# Mutating a minibinder against a rhodanese domain-containing protein

The target is a rhodanese domain-containing protein from Mortierellaceae.

Target sequence: MLANTLRLVRLSTSTTTTFAASAARQKSFPALVQEIKATNKDIHYLSPKDLHALKTEKTAAAQPPHVIDVRERHEVHATGTIPGAIVLPRGILERDVAKFIKQSDSRDVVVYCAGGFRSVLAAESLVRLGYGVKGAGEDGSSSSGSGSSPRVWSLDEGMDGWVKNGFQVEKDGKVSK

Starting binder sequence: QLSPRERIVANSDFRQAANRLREEEPRRFGSEEEFYRELYRRHGDSERFRAGFRIYLERRAAQ

Backbone model:
């Protein structure tokens, strides 16, 4: 009976025992980000040039992505945002995102921070809330094959990369550059 | 012909496969070409993977 119990625990450990492993570990922020990137298949990544193309191409942008700035408000005030971004600082993101974007929304969601690291954790939270994951009745192979299902994206290089590419910035309700 | 979104999706899926292989076998490969050959062996039957790999190579060449 004990050996069978251990086998049943193994069946459940793929989903329920990560708590014990994570409670025993110390890891740096870069290591945590790398672990999320390697293990969470529901978070996707794009470059500033990719995001710019999605926002500016008329035929390709029939449904442009929702864009969320998860930086602290002082960072937003200092630089402005990617045009049309929803400002939702990381500490309130999970509480408030449904006020702006329904979990059933058909558009992609792009989250960004300054450098593309904090936004990986933000994207993980959105995926845990059901954004960009397959709902009841969806087939993972069809989503993988077609690419038509909405996704959650983290922006590589974040706002720093956007500015480095010379793309337009929105500040005080005005778009410039 | 791939739409802009389909290109972005294909590139992202290639990067995820590559990152997963690096994490699974971090010291296995002695060269980039050996690494890319293993990726291609695992995923090369997928048309989307081949498109993503091509896009990755195009972007690398433009740097």
């Amino acid at each position: 009976m004990l050996a069978n119990t251990l086998r049943l625990v193994r069946l459940s450990t793929s989903t329920t025992t990560t708590f014990a492993a994570s409670a025993a570990r110390q890891k740096s922020f870069p290591a945590l980000v790398q672990e999320i990137k390697a293990t969470n298949k529901d978070i996707h990544y794009l470059s500033p040039k990719d995001l710019h193309a999605l926002k500016t191409e008329k035929t390709a942008a029939a449904q442009p992505p929702h864009v969320i700035d998860v930086r602290e408000r002082h960072e937003v005030h200092a630089t402005g945002t990617i045009p049309g971004a929803i400002v939702l600082p990381r500490g309130i993101l999970e509480r408030d995102v449904a006020k702006f974007i329904k979990q059933s929304d058909s558009r992609d969601v792009v989250v960004y921070c300054a450098g593309g690291f904090r936004s990986v954790l933000a994207a993980e939270s959105l995926v845990r809330l059901g954004y960009g994951v397959k709902g009841a009745g969806e087939d993972g192979s069809s989503s993988s094959g077609s690419g038509s299902s909405p996704r959650v994206w983290s922006l590589d290089e974040g706002m720093d990369g956007w500015v480095k590419n010379g793309f337009q910035v929105e500040k005080d309700g005005k778009v410039s550059k | 012909q791939l739409s802009p979104r389909e290109r972005i999706v294909a590139n992202s899926d290639f990067r995820q496969a590559a990152n997963r292989l690096r994490e699974e076998e971090p010291r296995r490969f002695g060269s980039e070409e050996e690494f890319y050959r293993e990726l291609y062996r695992r995923h090369g039957d997928s048309e989307r993977f081949r498109a993503g790999f091509r896009i990755y190579l195009e972007r690398r060449a433009a740097q």

Every structure and binding change described here is a computed prediction, not a measurement.

## Trial 1: R5N

The predicted effect of R5N on affinity is detrimental. In the binder's first helix, Arg5 forms a salt bridge with the target's Asp108 and hydrogen bonds to the backbone of Gly147 and Ser149. The shorter, neutral Asn5 only rests against target Leu54. The binder shifts and picks up contacts farther along the helix, but its Asp13 loses a salt bridge to target Arg151. The starting design remains the parent.

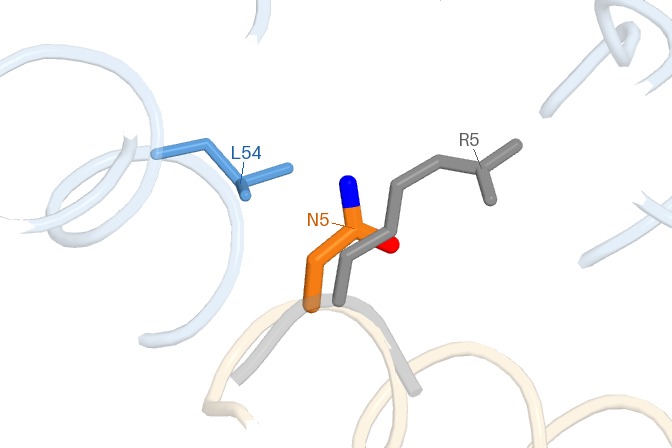
R5N beside target Leu54, with the old binder laid onto the new pose, the old side chain in gray, the new one in orange and target residues in blue. The close-ups each come from a single predicted structure, whose polar contacts are dashed; some don't hold up in repeat predictions, and the text doesn't count them.

## Trial 2: E23D

If E23D is tested, it is expected to come out level with the parent. Glu23, late in the first helix, lies against the target's Ala38, whereas Asp23 is one carbon shorter and only grazes it. The binder moves, and its Ser12 loses a backbone hydrogen bond with target Tyr45, at no evident cost. Glu23 stays.

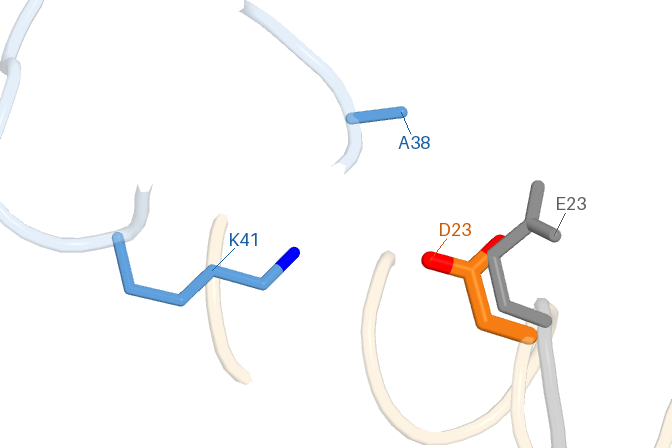
E23D near target Ala38 and Lys41, with the old binder laid onto the new pose.

## Trial 3: P4T

Modelling indicates that P4T helps binding. Near the start of the first helix, Pro4 sits against the target's Glu57, while Thr4 sits against Ala53. Threonine frees the backbone from proline's ring and offers a methyl group suited to a small nonpolar neighbor, although this exchange of contacts does not clearly explain the gain. The P4T variant becomes the parent.

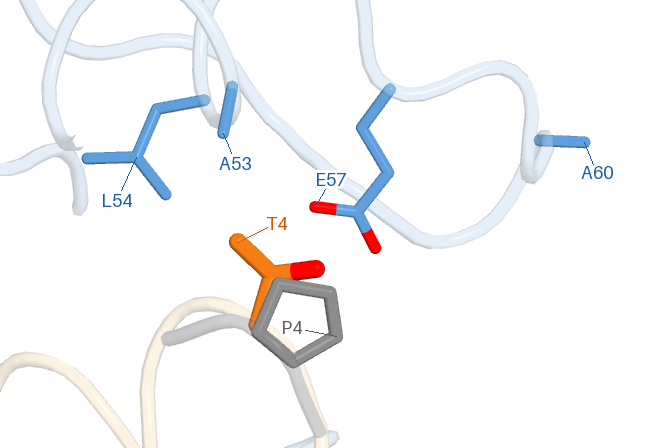
P4T among target Ala53, Leu54, Glu57 and Ala60.

## Trial 4: R5E

With R5E in place, the binder is predicted to match the parent. Arg5 pairs with the target's Asp108 and hydrogen bonds to Ser148 and the Ser149 backbone, but also lies near the positive Arg151. Glu5 gives up those bonds and puts a negative charge near Asp108 instead, while binder Asp13 loses its bridge to Arg151. The contacts do not explain why this is tolerated when asparagine is not. Arg5 is retained.

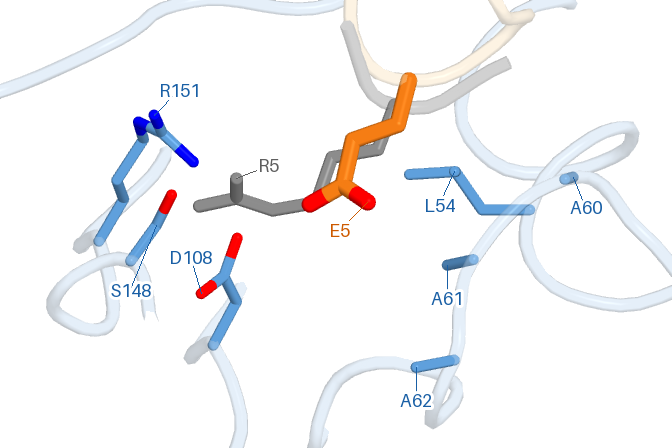
R5E with nearby target residues including Leu54, Asp108, Ser148 and Arg151.

## Trial 5: I8V

Against the target, I8V makes for an essentially unchanged binder in the prediction. Ile8, in the first helix, nestles against target Asp50, Leu54 and Trp153. Val8 keeps all three and also touches Leu46, while binder Gln16 loses a hydrogen bond to target His44. This largely hydrophobic patch appears to accept either branched side chain. The parent keeps Ile8.

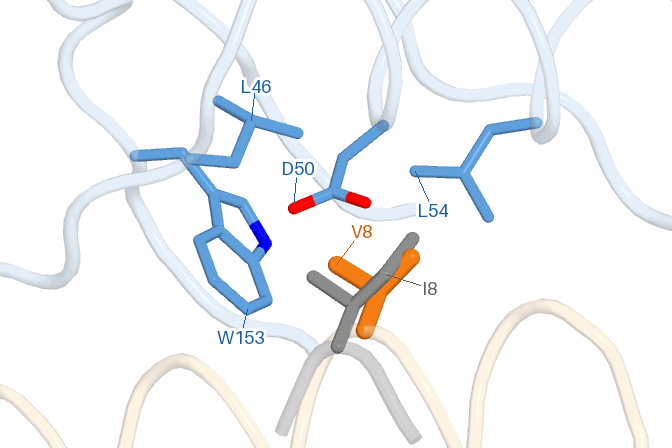
I8V against target Leu46, Asp50, Leu54 and Trp153.

## Trial 6: T4D/E6R

The computed effect of T4D/E6R on affinity is unfavorable. Asp4 replaces threonine's contact with target Ala53 by a negative charge close to target Glu57. Two residues along, Glu6 only brushes the target's Ser146, and Arg6 finds no stable partner. Repulsion from Glu57 is a plausible cause, but the two mutations arrive together and neither can be blamed alone. Both are discarded.

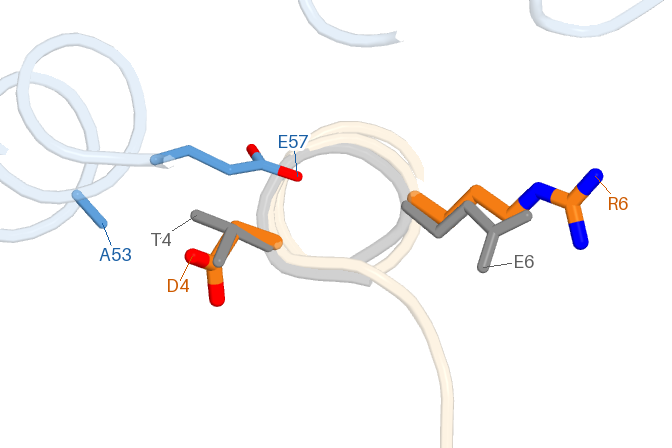
T4D/E6R with target Ala53 and Glu57, the old binder laid onto the new pose.

## Trial 7: D45S

D45S should come out even with the parent, according to the prediction. Position 45 lies in a binder loop, where neither aspartate nor serine makes lasting contact with the target. Removing the charge therefore probably has little to disturb, and the mutation is not kept.

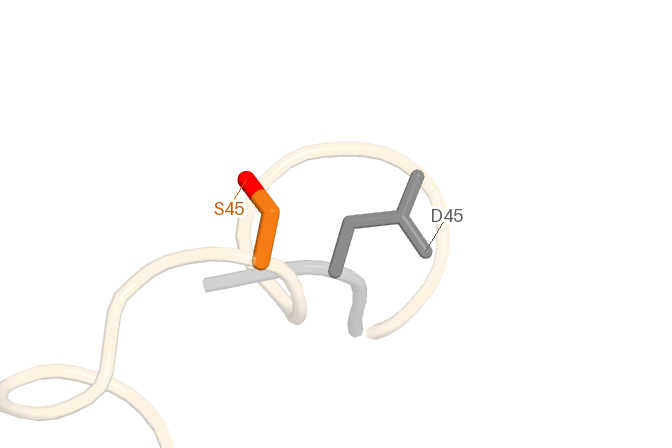
D45S, with no target residue close enough to be drawn.

## Trial 8: T4L

When binding is modelled for T4L, the mutation neither helps nor hurts. Thr4 touches the target's Ala53, and the larger Leu4 extends to Leu54 and Glu57 as well. Covering more surface brings no evident benefit here, which suggests that this site accepts a hydrophobic side chain without needing a big one. Thr4 stays.

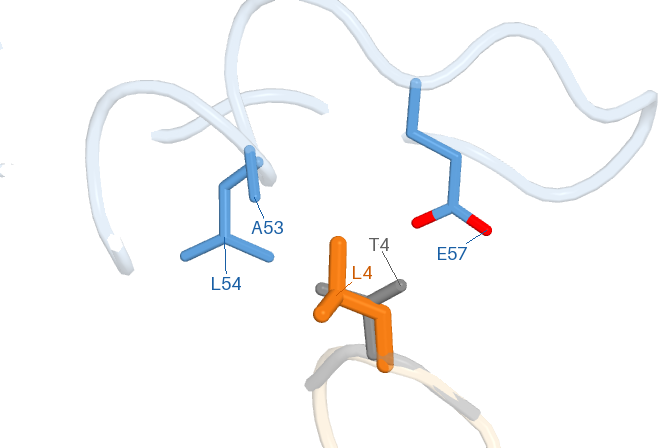
T4L beside target Ala53, Leu54 and Glu57.

## Trial 9: E6Q

Carrying E6Q, the binder is expected to perform like the parent. Glutamine keeps the size of Glu6 but removes its charge, and the faint contact with target Ser146 disappears. The negative charge thus seems dispensable, though this does not tell us whether the earlier arginine was harmless. The parent is unchanged.

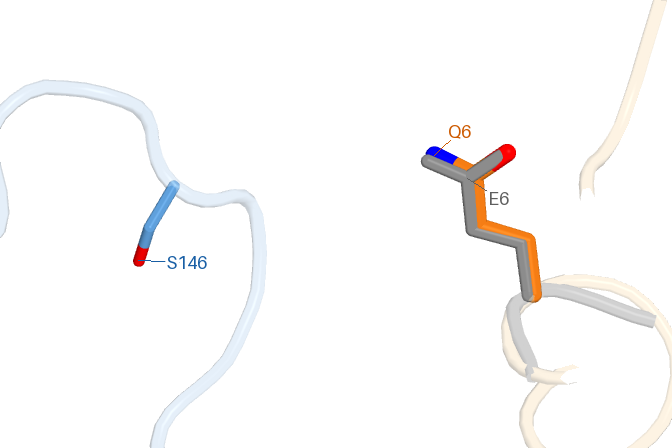
E6Q near target Ser146.

## Trial 10: I8V/V9D

I8V/V9D yields a binder of about the same predicted affinity. Val8 contacts the target's Leu46, Asp50 and Trp153. Next to it, Val9 lies against target Arg151 and Trp153, whereas Asp9 leaves the tryptophan and forms a salt bridge with the arginine. Since I8V alone is neutral, the new charge pair may roughly repay the lost hydrophobic contact. Neither mutation is carried forward.

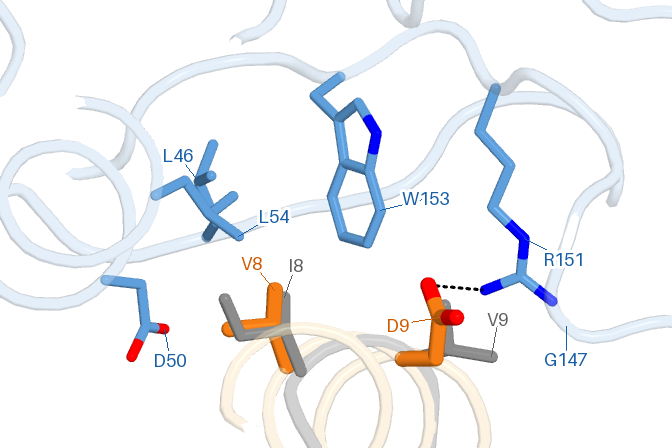
I8V/V9D with target residues including Leu46, Asp50, Arg151 and Trp153.

## Trial 11: R5G

The expected effect of R5G on affinity is harmful. Removing the side chain ends Arg5's bonds to target Asp108, Ser148 and Ser149. The binder repositions, and the Gly5 backbone hydrogen bonds to that of target Ala60. Because glutamate also loses the arginine's bonds without penalty, their loss is an incomplete explanation. Glycine, like asparagine, is a poor helix former, which may contribute. Arg5 remains.

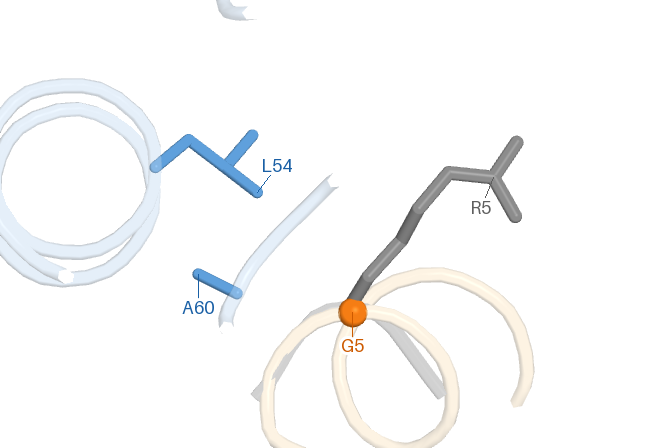
R5G near target Leu54 and Ala60, with the old binder laid onto the new pose.

## Trial 12: R5S

Put to the test, R5S is predicted to finish level with the parent. Ser5 makes none of the arginine's bonds and only skims the target's Leu54. The binder shifts, and its Asp13 separates from target Arg151. Much the same happens with asparagine, so the contacts do not account for the different outcomes, and neither salt bridge looks indispensable. The parent keeps Arg5.

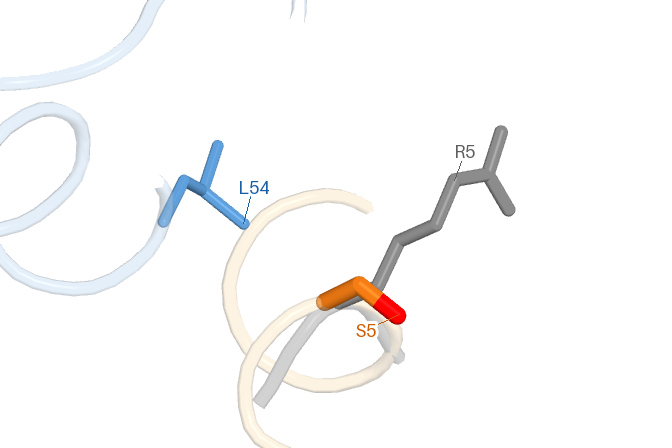
R5S near target Leu54, with the old binder laid onto the new pose.

## Trial 13: S12L

The calculation indicates that S12L hurts binding. Midway along the first helix, Ser12 hydrogen bonds to the backbone of target Tyr45 and touches Trp153. Leu12 keeps only the tryptophan contact. Neighboring binder residues suffer too: Ile8 leaves Trp153, Arg15 loses its salt bridge to target Asp156, and Gln16 loses its hydrogen bond to the backbone of target Ile43.

The serine's hydrogen bond also vanishes with E23D at no apparent cost, so the likelier problem is that leucine's bulk holds the helix away from the target. Ser12 is retained.

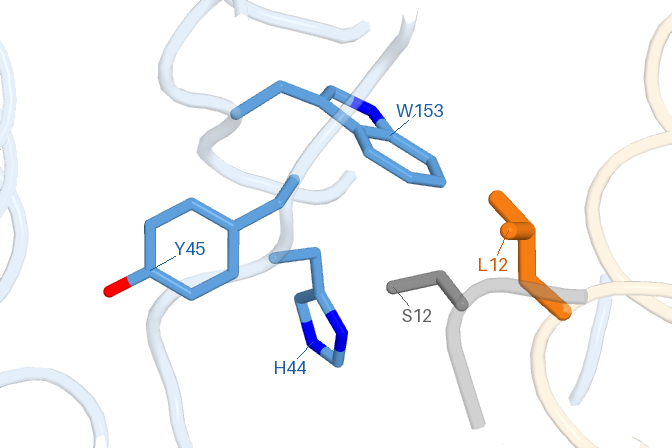
S12L beside target His44, Tyr45 and Trp153.

## Trial 14: E23Y

With E23Y in place, the binder is predicted to outperform the parent. Where Glu23 meets only the target's Ala38, Tyr23 spreads over Ser22, Glu35, Ala38 and Thr39 and hydrogen bonds to the Ser22 backbone. Binder Gln16 also gains contact with target Lys41.

Shortening position 23 to aspartate makes no difference, so the benefit probably comes from surface that neither acidic residue covers. Tyrosine offers a broad ring for packing and a hydroxyl for hydrogen bonding. The parent now carries P4T/E23Y.

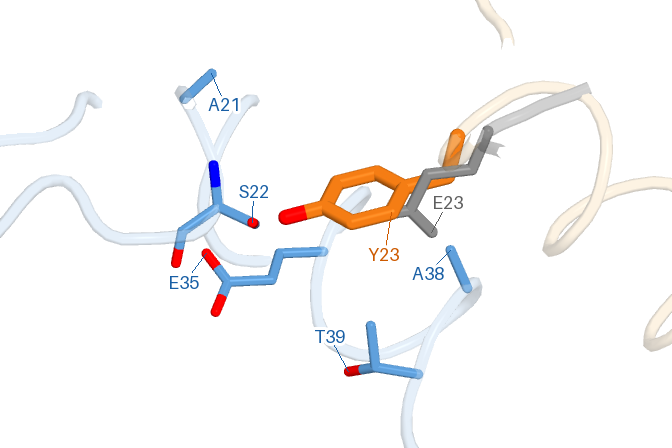
E23Y among target Ala21, Ser22, Glu35, Ala38 and Thr39.

## Trial 15: R27G

R27G leaves the binder's modelled affinity for the target about where it was. Arg27 lies in the loop after the first helix and has no persistent target contact, and neither does Gly27. The binder settles somewhat differently, but the side chain appears to contribute little to the interface. The mutation is dropped.

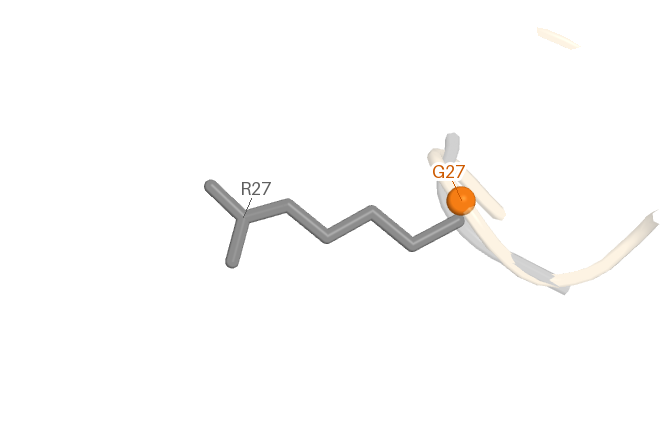
R27G, with the old binder laid onto the new pose and no target residue near enough to draw.

## Trial 16: Q16K

No effect on affinity is expected from Q16K. Gln16 hydrogen bonds to target His44 and to the backbone of Lys41 and Ile43, and also leans on Lys41. Lys16 preserves all of this and adds packing against His44 and Tyr45. Both side chains are long and end in a hydrogen bond donor, which may be what this site needs. Gln16 stays.

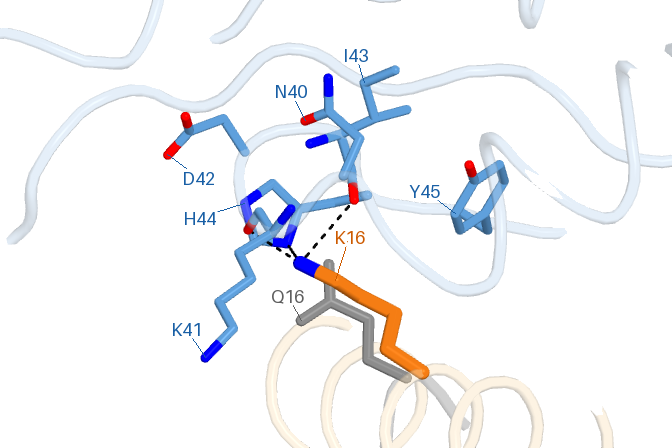
Q16K beside the target stretch from Asn40 to Tyr45.

## Trial 17: N19W/R48M

If N19W/R48M is tested, it is predicted to come out ahead of the parent. In the first helix, Asn19 touches only the target's Ala38, while Trp19 lies against Lys37, Ala38 and Tyr45. In the third helix, neither Arg48 nor Met48 holds a consistent target contact. The binder shifts, and its Gln16 trades a backbone partner, target Lys41, for Asn40.

The indole ring suits a surface made of a lysine's aliphatic chain, a methyl group and an aromatic ring, making Trp19 the likelier source of the gain. However, Arg48 lies near the like-charged target Arg151 in the starting design, and neither mutation is tried alone. Both join the parent.

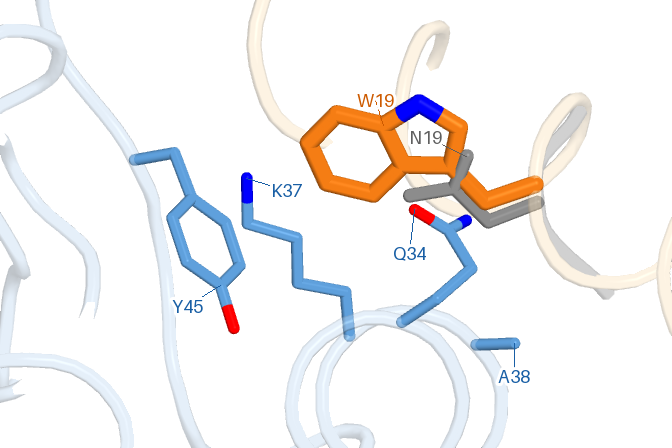
The N19W mutation among target Gln34, Lys37, Ala38 and Tyr45, with the old binder laid onto the new pose.

## Trial 18: E33Q

In the modelled complex, E33Q neither strengthens nor weakens binding. Glu33, in the second helix, rests on the target's Leu6 and forms a salt bridge with Arg10. The neutral Gln33 maintains neither contact, so this pairing probably adds little, as is common for salt bridges exposed to water. Glu33 is kept.

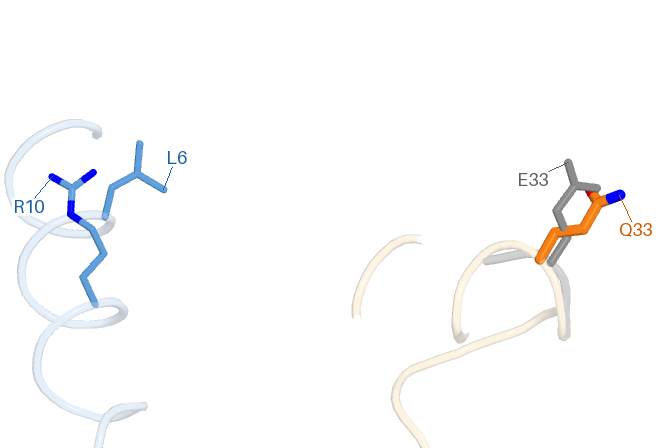
E33Q near target Leu6 and Arg10.

## The best design and what the target wants

The best design carries P4T/N19W/E23Y/R48M. It is predicted to bind far better than the starting design, and its interface is modelled with confidence.

Final binder sequence: QLSTRERIVANSDFRQAAWRLRYEEPRRFGSEEEFYRELYRRHGDSEMFRAGFRIYLERRAAQ

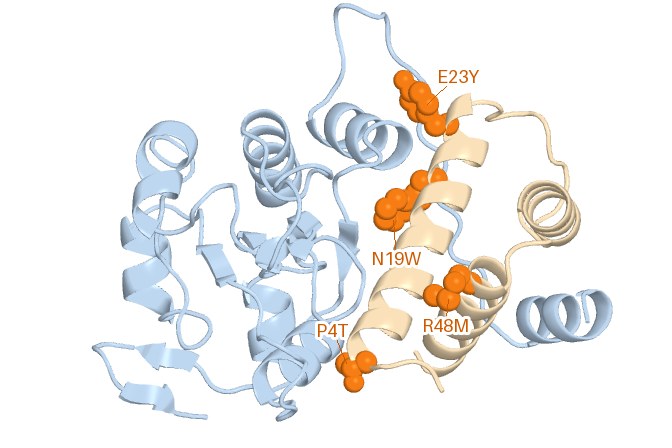
The whole final complex, with the target in pale blue, the binder in pale orange and the side chains that differ from the start as orange spheres.

The predictions favor an interface carried mainly by the binder's first helix, with aromatic side chains toward its far end. Tyr23 covers target Glu35, Ala38 and Thr39, and Trp19, whose benefit is not separated from that of Met48, covers Lys37, Ala38 and Tyr45. At the near end, threonine or leucine at binder position 4 is preferred to proline.

In between, the predictions support isoleucine or valine at position 8, against target Leu46, Leu54 and Trp153. Position 9 can pack with valine or, at least alongside Val8, pair with target Arg151 through aspartate. Position 12 appears to need a small residue such as serine, and position 16 a long hydrogen bond donor. The binder's other helices meet the target's N-terminal helix through Tyr36, Tyr40, Phe53 and Leu57, among others, but these four are untested.

The predictions argue against leucine at binder position 12, asparagine or glycine at position 5 and, less certainly, a negative charge at position 4 near target Glu57. Changes to binder loop positions 27 and 45 make little difference, and the salt bridges of Arg5 and Glu33 can be lost without a predicted penalty.